The target is a glutamyl/glutaminyl-tRNA synthetase class Ib catalytic domain-containing protein from Thermoplasmata.

Target sequence, possibly a single domain: MSSEEIKNTAWKFALQNAVQFNGRAQEKAVLGKVIAALKKKGINPRDIIPVVSQVVSEVNKLSVEEQRNLLEETAPELLQREKKTRDLTLPPLPNAEEGKVVTRFPPEPNGYLHIGHAKAAIIDYEYARMYNGRFILRFDDTNPERDKLEFYDAQREDLRWLGLEWDEEYNTSDNLSKHYRLA

Starting antibody Fv, numbered sequentially along each chain: VH: EVQLVESGGGLVQPGGSLRLSCAASGFTVNNPDMHWVRQAPGKGLEWVASILPYTGQISYADSVKGRFTISADTSKNTAYLQMNSLRAEDTAVYYCARRGLRIVWIDGKLKVIEKFYWGQGTLVTVSS VL: DIQMTQSPSSLSASVGDRVTITCRASQSVGIFLAWYQQKPGKAPKLLIYSGTSLASGVPSRFSGSRSGTDFTLTISSLQPEDFATYYCQQSLSGPWTFGQGTKVEIK

Folding the sequences together gives this model.
């Protein structure tokens, strides 16, 4: 039922927030995350609010040690990953404007991502975040002999594993039919 | 059917080395964490080491730090304990163990369901 | 580290007796306390998890209770197969820590 889905989503975000805030989950922050996570499933925010309030109340009865234990065991993917320290500070982009920077990561879906791809994706992502801009995933899939569906999903999973989120996703091939249909 | 199977025990001289393995099968694995617990003859249970592959955390008991190394191959669902510079006091049955944990919501209240899985143990004897 | 102080170290009892074993944590472990039974030459077997919950397949004569940091395992009517050593264990934080064990001997 939708109530179970709301509870499961609320549970993990409440634990995450509680660990972040020294044992006290902040209901409004948790609510925002749950609403955002369930937006695509058509679940009415009215149904989410009372469940989140109840879940936060229960989570806040636990010590931070109990909250961390439960988070580590049930949703370890939500632990803040300790990224390896990078000594690099990205330089500012010349002429960049707040809110107007758009970066794109254009992998070919003909293989798995490697470290060079990961590095490029991270840099593109960080510049978008630096200026409150947009980070776009664009599959460069104009070679049907090499492109395979399994690599689209594998590359999405790898990017998520790296902690990257993108604002838009599209394929270069989406425009290919326009070029061939010109009359 | 959940099973943990330890291997690699045996007789070794002080200062020697052994590598223990723990192969897990039958898990619907949500949590690949693995723990080693040992029991010296006639003694109680003593935690030895843990590896948490998702977070990268590794921890050791003070009695084994610097001598034992835990590792995991999550693709093989197997953990290892490399034991170097072995001492007589390391003589024990070595168990691997896992904890499965779920959160369920019953009548507006949180309930935690835990299961603990243990292997049958592998004997390590350190004597001259 | 969280210390688990278990008592008594051993006890003798007759079939049919009520047996009580206690375990005190040096700091709060919340609900994350388990009780194990171990027979010679065998791996530990889970009896009670989360302080009070009976594990699957464990006879109902076993029960667990909690009062703050004090935990109790009770066997309501001791049976011949209950001769074993019993351990408590906290699983709230790594390292896991165990009580020193209680050997239950049949009188």
């Amino acid at each position: 039922m939708s109530s179970e889905e709301i509870k499961n989503t609320a549970w993990k975000f409440a634990l995450q927030n509680a660990v972040q805030f020294n044992g006290r989950a902040q209901e409004k922050a948790v609510l925002g995350k749950v609403i955002a996570a369930l937006k695509k499933k058509g679940i009415n925010p009215r149904d989410i609010i009372p469940v989140v309030s109840q879940v936060v109340s229960e989570v806040n009865k636990l010590s931070v040690e109990e909250q961390r234990n439960l988070l580590e065991e049930t949703a370890p993917e939500l632990l803040q990953r300790e990224k390896k320290t990078r000594d690099l500070t990205l330089p500012p982009l010349p002429n960049a404007e707040e809110g107007k920077v758009v970066t794109r990561f254009p992998p070919e879906p003909n293989g798995y991502l490697h470290i060079g791809h990961a590095k490029a994706a991270i840099i593109d992502y960080e510049y978008a975040r630096m200026y409150n801009g947009r980070f776009i995933l664009r599959f460069d899939d104009t070679n049907p002999e090499r492109d395979k569906l399994e690599f689209y999903d594998a590359q999405r999973e790898d990017l998520r594993w790296l902690g990257l989120e993108w604002d838009e996703e599209y394929n270069t091939s989406d425009n290919l039919s326009k070029h061939y249909r010109l009359a | 059917e959940v099973q943990l199977v330890e291997s690699g025990g045996g007789l070794v001289q002080p200062g020697g080395s052994l590598r223990l393995s723990c192969a897990a099968s039958g898990f619907t694995v949500n949590n690949p964490d693995m723990h080693w617990v040992r029991q010296a003859p006639g003694k109680g249970l003593e935690w030895v080491a843990s590896i948490l592959p998702y977070t990268g955390q590794i921890s050791y008991a003070d009695s084994v730090k610097g001598r034992f190394t835990i590792s995991a191959d999550t693709s093989k669902n197997t953990a290892y304990l490399q034991m170097n510079s072995l001492r007589a006091e390391d003589t024990a049955v070595y168990y691997c163990a896992r904890r499965g944990l779920r959160i369920v919501w019953i009548d507006g209240k949180l309930k935690v369901i835990e299961k603990f899985y243990w292997g049958q143990g592998t004997l390590v004897t350190v004597s001259s | 580290d969280i210390q688990m102080t278990q008592s008594p170290s051993s006890l003798s009892a007759s079939v049919g007796d009520r047996v009580t074993i206690t375990c005190r944590a040096s700091q709060s472990v919340g609900i994350f306390l388990a009780w194990y039974q171990q027979k010679p030459g065998k791996a530990p077997k889970l009896l009670i998890y989360s302080g009070t919950s009976l594990a699957s397949g464990v006879p109902s004569r076993f029960s667990g209770s909690r009062s703050g940091t004090d935990f109790t395992l009770t066997i309501s009517s001791l049976q011949p197969e209950d001769f074993a050593t019993y351990y408590c264990q906290q699983s709230l934080s790594g390292p896991w820590t165990f009580g020193q064990g209680t050997k239950v001997e049949i009188k």

All structures and outcomes here are computed predictions, and none has been checked by experiment.

With heavy-chain Q57R, in CDR-H2, the predicted interface is likely better than that of the starting design. The starting antibody has no reliable placement on the target, whereas the variant docks with R57 in a salt bridge to E72, on a target helix. Replacing a neutral amide with a long, positively charged side chain plausibly gives the loop an anchor on this acidic surface. The variant becomes the working design.

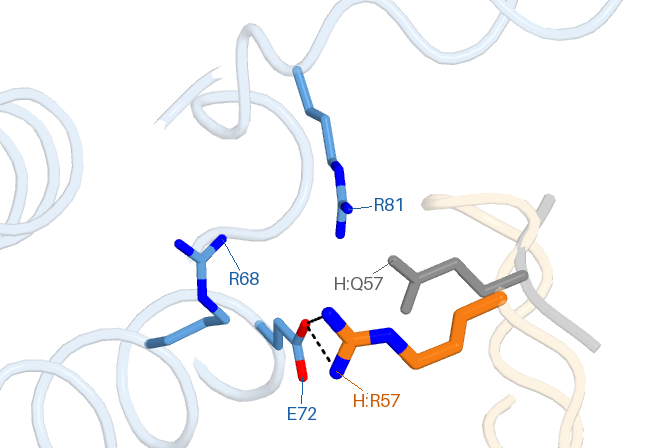
Heavy-chain Q57R near target R68, E72 and R81, with the old side chain in gray, the new one in orange and target residues in blue. The close-ups each come from a single predicted structure, whose polar contacts are dashed; only those that persist from model to model count as bonds in the text.

The heavy-chain L101G variant, in CDR-H3, is predicted to be much less able to bind the target. In the working design, L101 rests against target L70 and E73; with glycine, no dependable pose emerges. Removing the side chain takes away a nonpolar contact and makes the backbone more flexible, and either could unsettle the loop. L101 is retained.

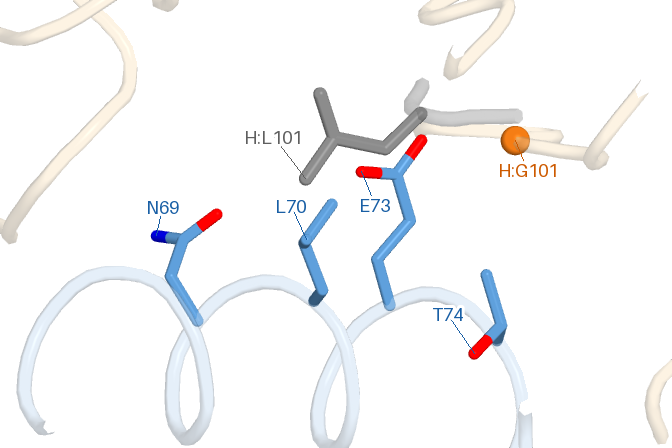
Heavy-chain L101G with target N69, L70, E73 and T74.

The heavy-chain L110R change, also in CDR-H3, seems to hurt predicted binding. L110 lies against target W11, and the arginine variant cannot be placed with confidence. Leucine may fit beside the indole ring in a way that a longer, charged side chain does not. The mutation is dropped.

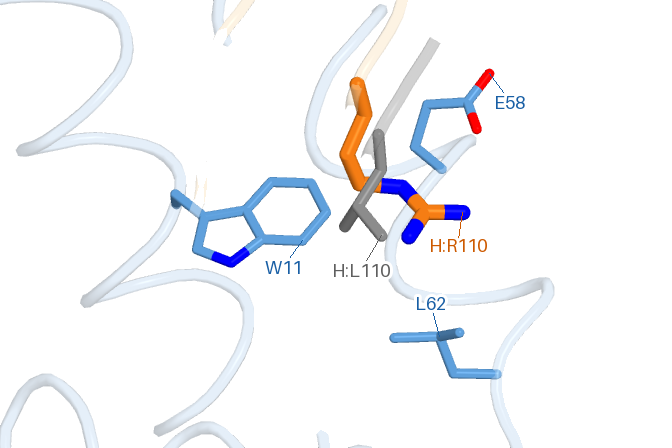
Heavy-chain L110R with target W11, E58 and L62.

The model suggests that heavy-chain R57K together with light-chain G30L leaves affinity far lower than before. In the working design, heavy-chain R57 pairs with target E72, while light-chain G30, in CDR-L1, only grazes target E66. The double variant has no trustworthy pose. Lysine keeps the charge but lacks arginine's forked hydrogen-bonding group, and leucine adds bulk where there was none. This variant alone cannot separate the two effects, and neither mutation is kept.

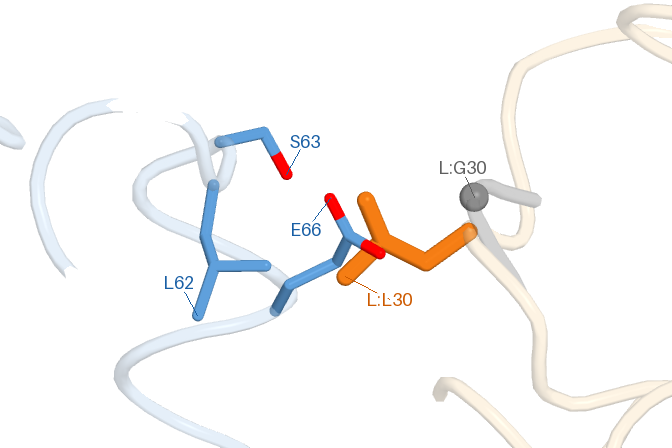
Light-chain G30L, with the variant laid onto the earlier design's pose, beside target L62, S63 and E66.

For heavy-chain W105H, in CDR-H3, the predicted interface is likely much worse than that of the working design. W105 spans target K7, W11, Q54, V55 and E58, which lie in two helical stretches far apart in sequence. With histidine, the docking becomes uncertain. The smaller, more polar ring probably cannot cover the surface that tryptophan does, so W105 stays.

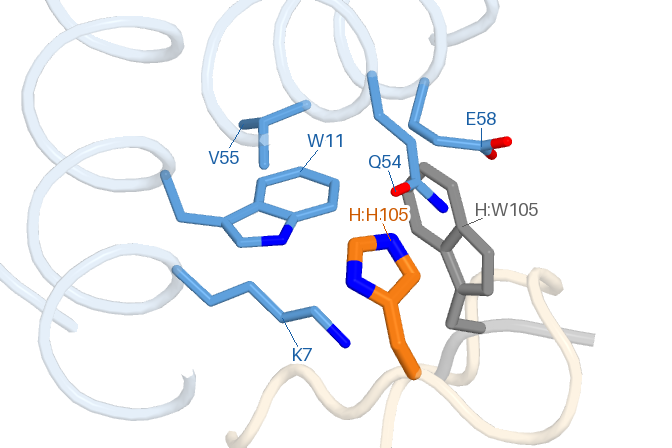
Heavy-chain W105H with target K7, W11, Q54, V55 and E58.

Light-chain G30L on its own is expected to leave the antibody far less able to bind. Although G30 makes only marginal contact with target E66, leucine here is enough to remove any well-defined pose. The position may have little room for a side chain, or the loop may need a backbone shape that glycine adopts most easily. G30L could therefore account for the earlier result with heavy-chain R57K, whose own effect remains unknown. Glycine is retained.

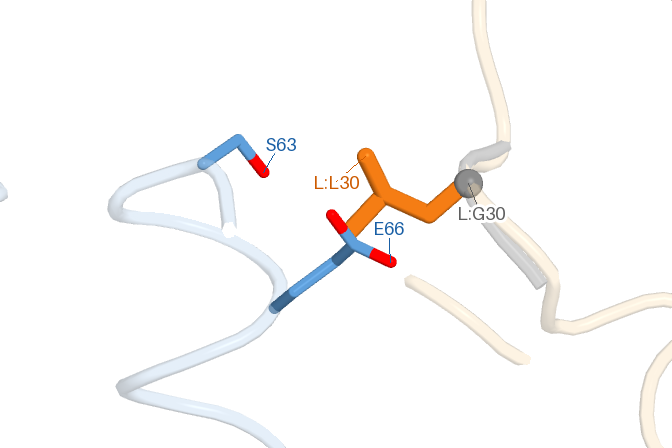
Light-chain G30L, overlaid on the earlier design's pose, beside target S63 and E66.

In the model, heavy-chain V112W, in CDR-H3, appears to hurt badly. V112 sits against target L70, and the tryptophan variant finds no convincing placement. Both residues are hydrophobic, so size is the likelier problem: an indole may crowd the target or distort the loop where a compact valine fits. The working design is unchanged.

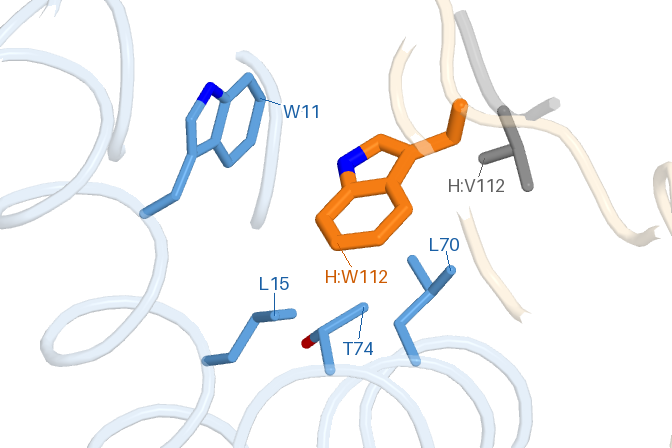
Heavy-chain V112W, overlaid on the earlier design's pose, with target W11, L15, L70 and T74.

Calculations suggest that heavy-chain L110I combined with light-chain G30D leaves affinity much lower than before. The original residues contact target W11 and, faintly, target E66, respectively, and the variant's position on the target is unresolved. Isoleucine preserves hydrophobicity but branches closer to the backbone. Aspartate puts both a side chain and a negative charge near the acidic E66. The loss echoes light-chain G30L, but it cannot be assigned to either mutation, and both are discarded.

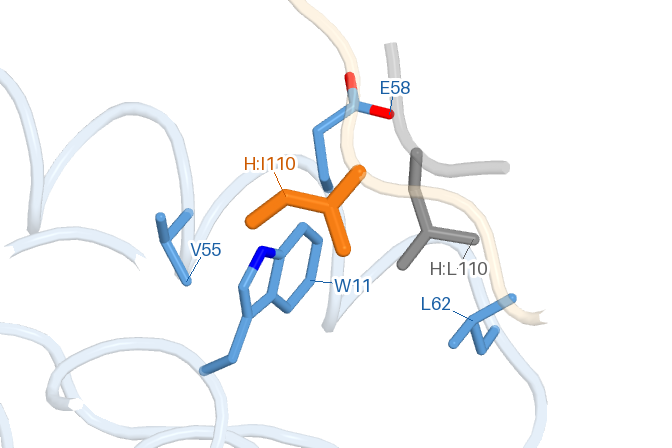
Heavy-chain L110I, with the variant laid onto the earlier design's pose, near target W11, V55, E58 and L62.

With heavy-chain P32K, in CDR-H1, the modelled interface is likely better than that of the working design. P32 has no persistent contact with the target, and K32 only brushes target E73. Nearby, heavy-chain Y54 gains packing against target E77, while heavy-chain N31 loses both its hydrogen bond and its packing with E73. This exchange does not clearly explain the gain. Added positive charge near the glutamates, or a loop freed from proline's constraint, may contribute. P32K is carried forward.

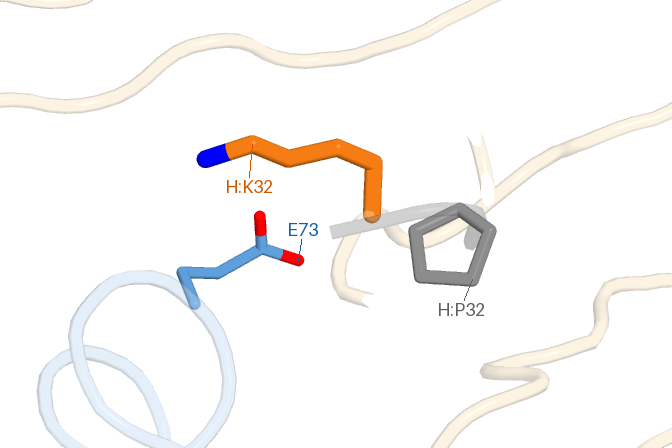
Heavy-chain P32K with target E73.

The heavy-chain K109P variant, in CDR-H3, is predicted to be less able to bind. Lysine and proline both make only glancing contact with target E58, so the contacts do not account for the decline. Proline may restrict the loop unfavorably, or the loss of a positive charge near E58 may matter. K109 remains.

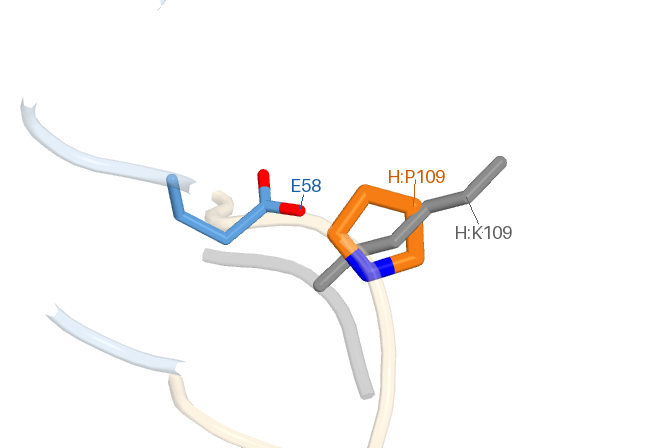
Heavy-chain K109P with target E58.

Pairing heavy-chain T55I with light-chain I31L seems to help predicted binding. In CDR-H2, T55 only skims target P76 and Q80, whereas I55 packs against P76, L79 and Q80, where a target helix runs into a loop. A larger, wholly nonpolar side chain plausibly suits this proline and leucine patch. In CDR-L1, L31 preserves the backbone hydrogen bond that I31 makes with target E66. Heavy-chain K109 also comes close to target K61, a potentially repulsive pairing. The new packing is the most visible gain, but neither mutation is tested alone. Both enter the working design.

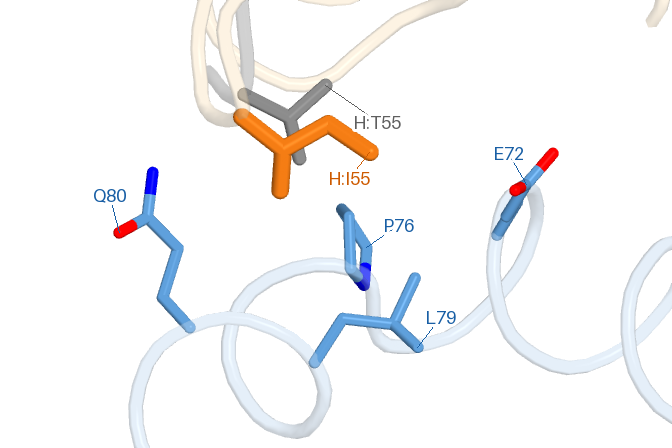
Heavy-chain T55I with target E72, P76, L79 and Q80.

The model indicates that light-chain S91Y, in CDR-L3, leaves affinity far below its previous level. S91 forms a backbone hydrogen bond with target N69, and the tyrosine variant does not dock reliably. Tyrosine could in principle make the same backbone bond, so its bulk may instead disturb the antibody's own packing and displace the loop. Serine is kept.

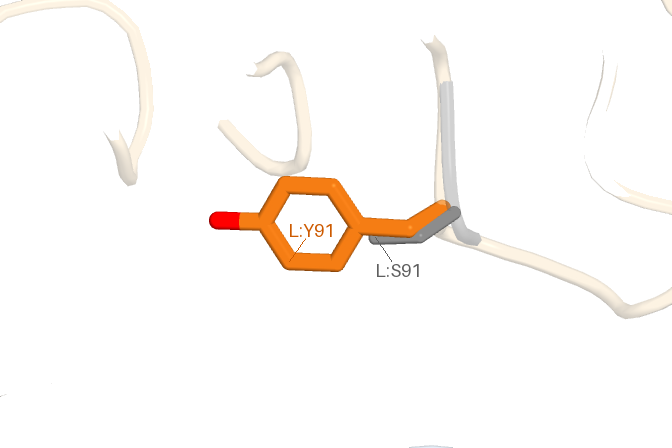
Light-chain S91Y, overlaid on the earlier design's pose, with no target residue near enough to be drawn.

For heavy-chain N31D together with heavy-chain R99D, the predicted interface is likely much worse than that of the working design. N31, in CDR-H1, now makes only slight contact with target P76. R99, in CDR-H3, hydrogen-bonds to target N69 and both packs against and forms a salt bridge with target E73. No credible pose remains in the variant. Reversing the charge opposite E73 is a plausible cause, although both mutations add negative charge near an acidic surface and their effects are not separated. Neither is adopted.

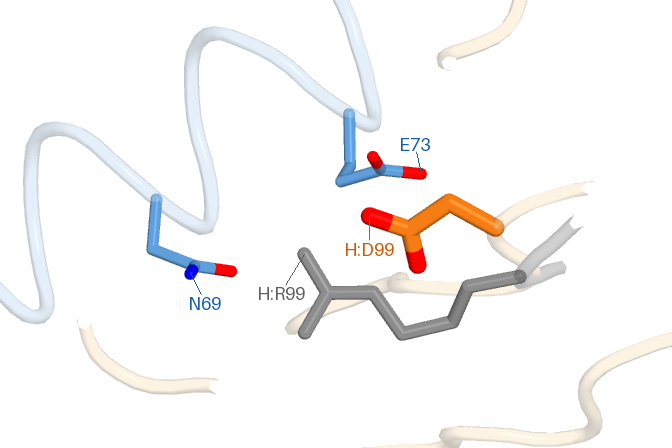
Heavy-chain R99D, with the variant laid onto the earlier design's pose, beside target N69 and E73.

The heavy-chain Y54M variant, in CDR-H2, is expected to be better able to bind. Y54 packs against target P76, E77 and Q80 and has a backbone hydrogen bond with Q80. M54 keeps all three packing contacts but not the hydrogen bond. Elsewhere, heavy-chain L52 gains contact with target P76, and heavy-chain V112 loses contact with target L70. The slimmer, flexible methionine may let CDR-H2 settle more closely around P76, outweighing these losses. Y54M joins the working design.

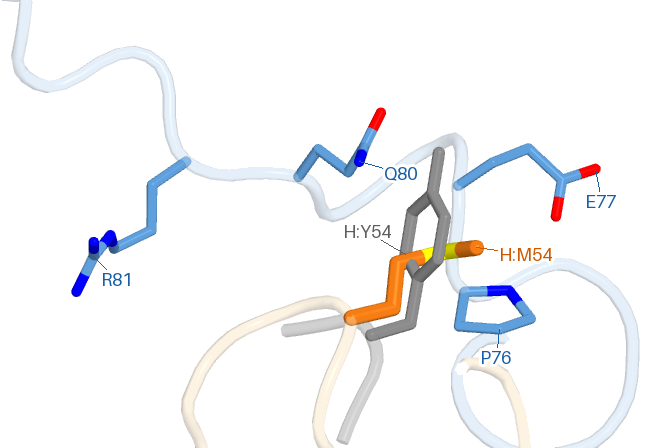
Heavy-chain Y54M with target P76, E77, Q80 and R81.

Combining heavy-chain R99G with light-chain L31F appears to hurt greatly in the prediction, and the antibody adopts a different pose. G99 makes no lasting contact in place of the arginine's interactions with target N69 and E73. Light-chain F31 lacks the backbone hydrogen bond to target E66 and instead lightly touches target R160. Both variants that remove heavy-chain R99 fare poorly, consistent with an anchoring role, but each carries a second mutation that could contribute. The working design keeps both original residues.

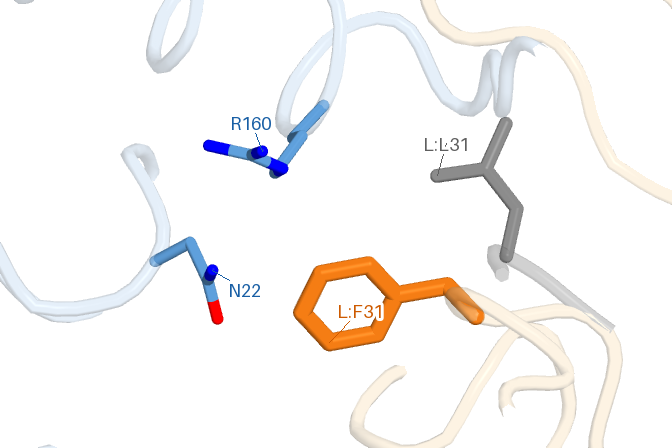
Light-chain L31F with target N22 and R160, with the old binder laid onto the new pose.

The model suggests that light-chain G30R leaves affinity much lower than before. Where glycine has only a faint contact with target E66, arginine packs against it, forms a salt bridge with it and hydrogen-bonds to the backbone of target K61. These contacts look favorable, but the pose shifts. Taken with the leucine and aspartate variants, this suggests that accommodating a side chain here, whatever its charge, costs more than it returns. G30 stays.

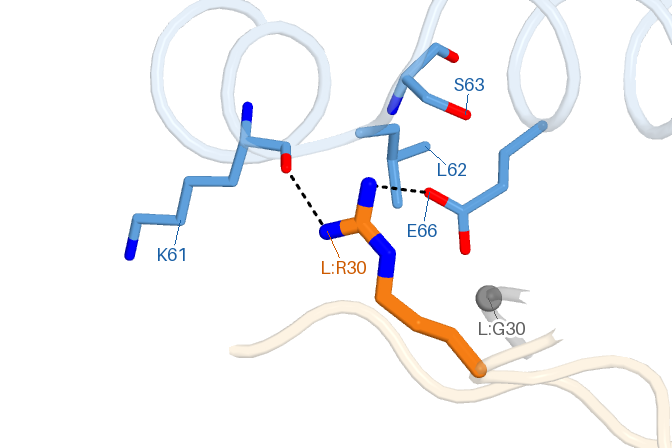
Light-chain G30R with target K61, L62, S63 and E66.

With heavy-chain I103M, in CDR-H3, the predicted interface is likely about equal to that of the working design. I103 packs against target W11, L70 and T74, and M103 keeps these contacts while also reaching target L15. This largely hydrophobic patch seems to accept either side chain, with the extra reach perhaps offset by methionine's greater flexibility. I103 is retained.

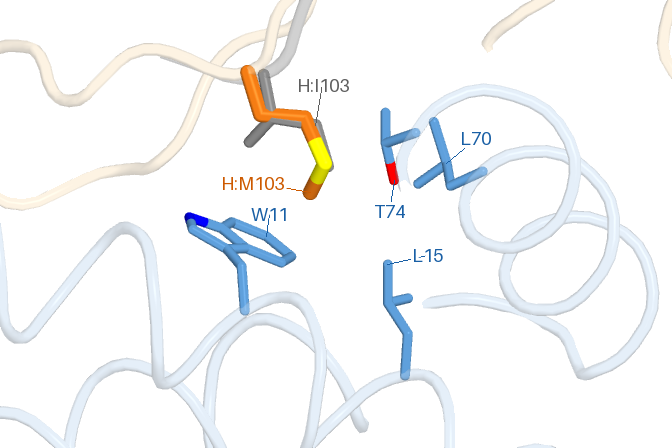
Heavy-chain I103M with target W11, L15, L70 and T74.

The best design overall carries heavy-chain P32K, Y54M, T55I and Q57R and light-chain I31L. It is predicted to be far better than the starting antibody, with moderate confidence in its interface.

Final sequence: VH: EVQLVESGGGLVQPGGSLRLSCAASGFTVNNKDMHWVRQAPGKGLEWVASILPMIGRISYADSVKGRFTISADTSKNTAYLQMNSLRAEDTAVYYCARRGLRIVWIDGKLKVIEKFYWGQGTLVTVSS VL: DIQMTQSPSSLSASVGDRVTITCRASQSVGLFLAWYQQKPGKAPKLLIYSGTSLASGVPSRFSGSRSGTDFTLTISSLQPEDFATYYCQQSLSGPWTFGQGTKVEIK

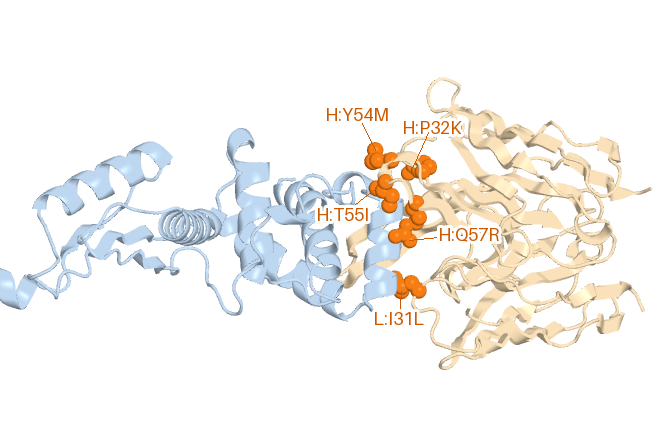
The whole final complex, with the target in pale blue, the antibody in pale orange and side chains that differ from the start as orange spheres.

The predictions favor a binder that combines positive charge opposite the target's acidic helix with well-fitted hydrophobic side chains around it. Heavy-chain R57 and R99 pair with target E72 and E73, respectively, and lysine is preferred over proline at heavy-chain 32 nearby. Flexible or branched nonpolar residues at heavy-chain 52, 54 and 55 surround target P76. In CDR-H3, the model favors leucine at 101 against target L70, isoleucine or methionine at 103 against target W11 and L70, and the broad ring of tryptophan at 105 across target K7, W11, V55 and E58.

The light chain holds target E65, E66, N69 and L70 through packing by F32 and L92 and backbone hydrogen bonds from L31, S91 and L92. Here the predictions favor staying small, with glycine at light-chain 30 and serine at 91. They disfavor shrinking heavy-chain L101 or W105, placing tryptophan at 112, proline at 109 or arginine at 110, and probably giving up R99. Heavy-chain D33 remains close to the like charges of target E72 and E73, as does heavy-chain K109 to target K61, but no variant shows that relieving either pairing helps. Added contacts are favored only where the rest of the predicted interface can accommodate them.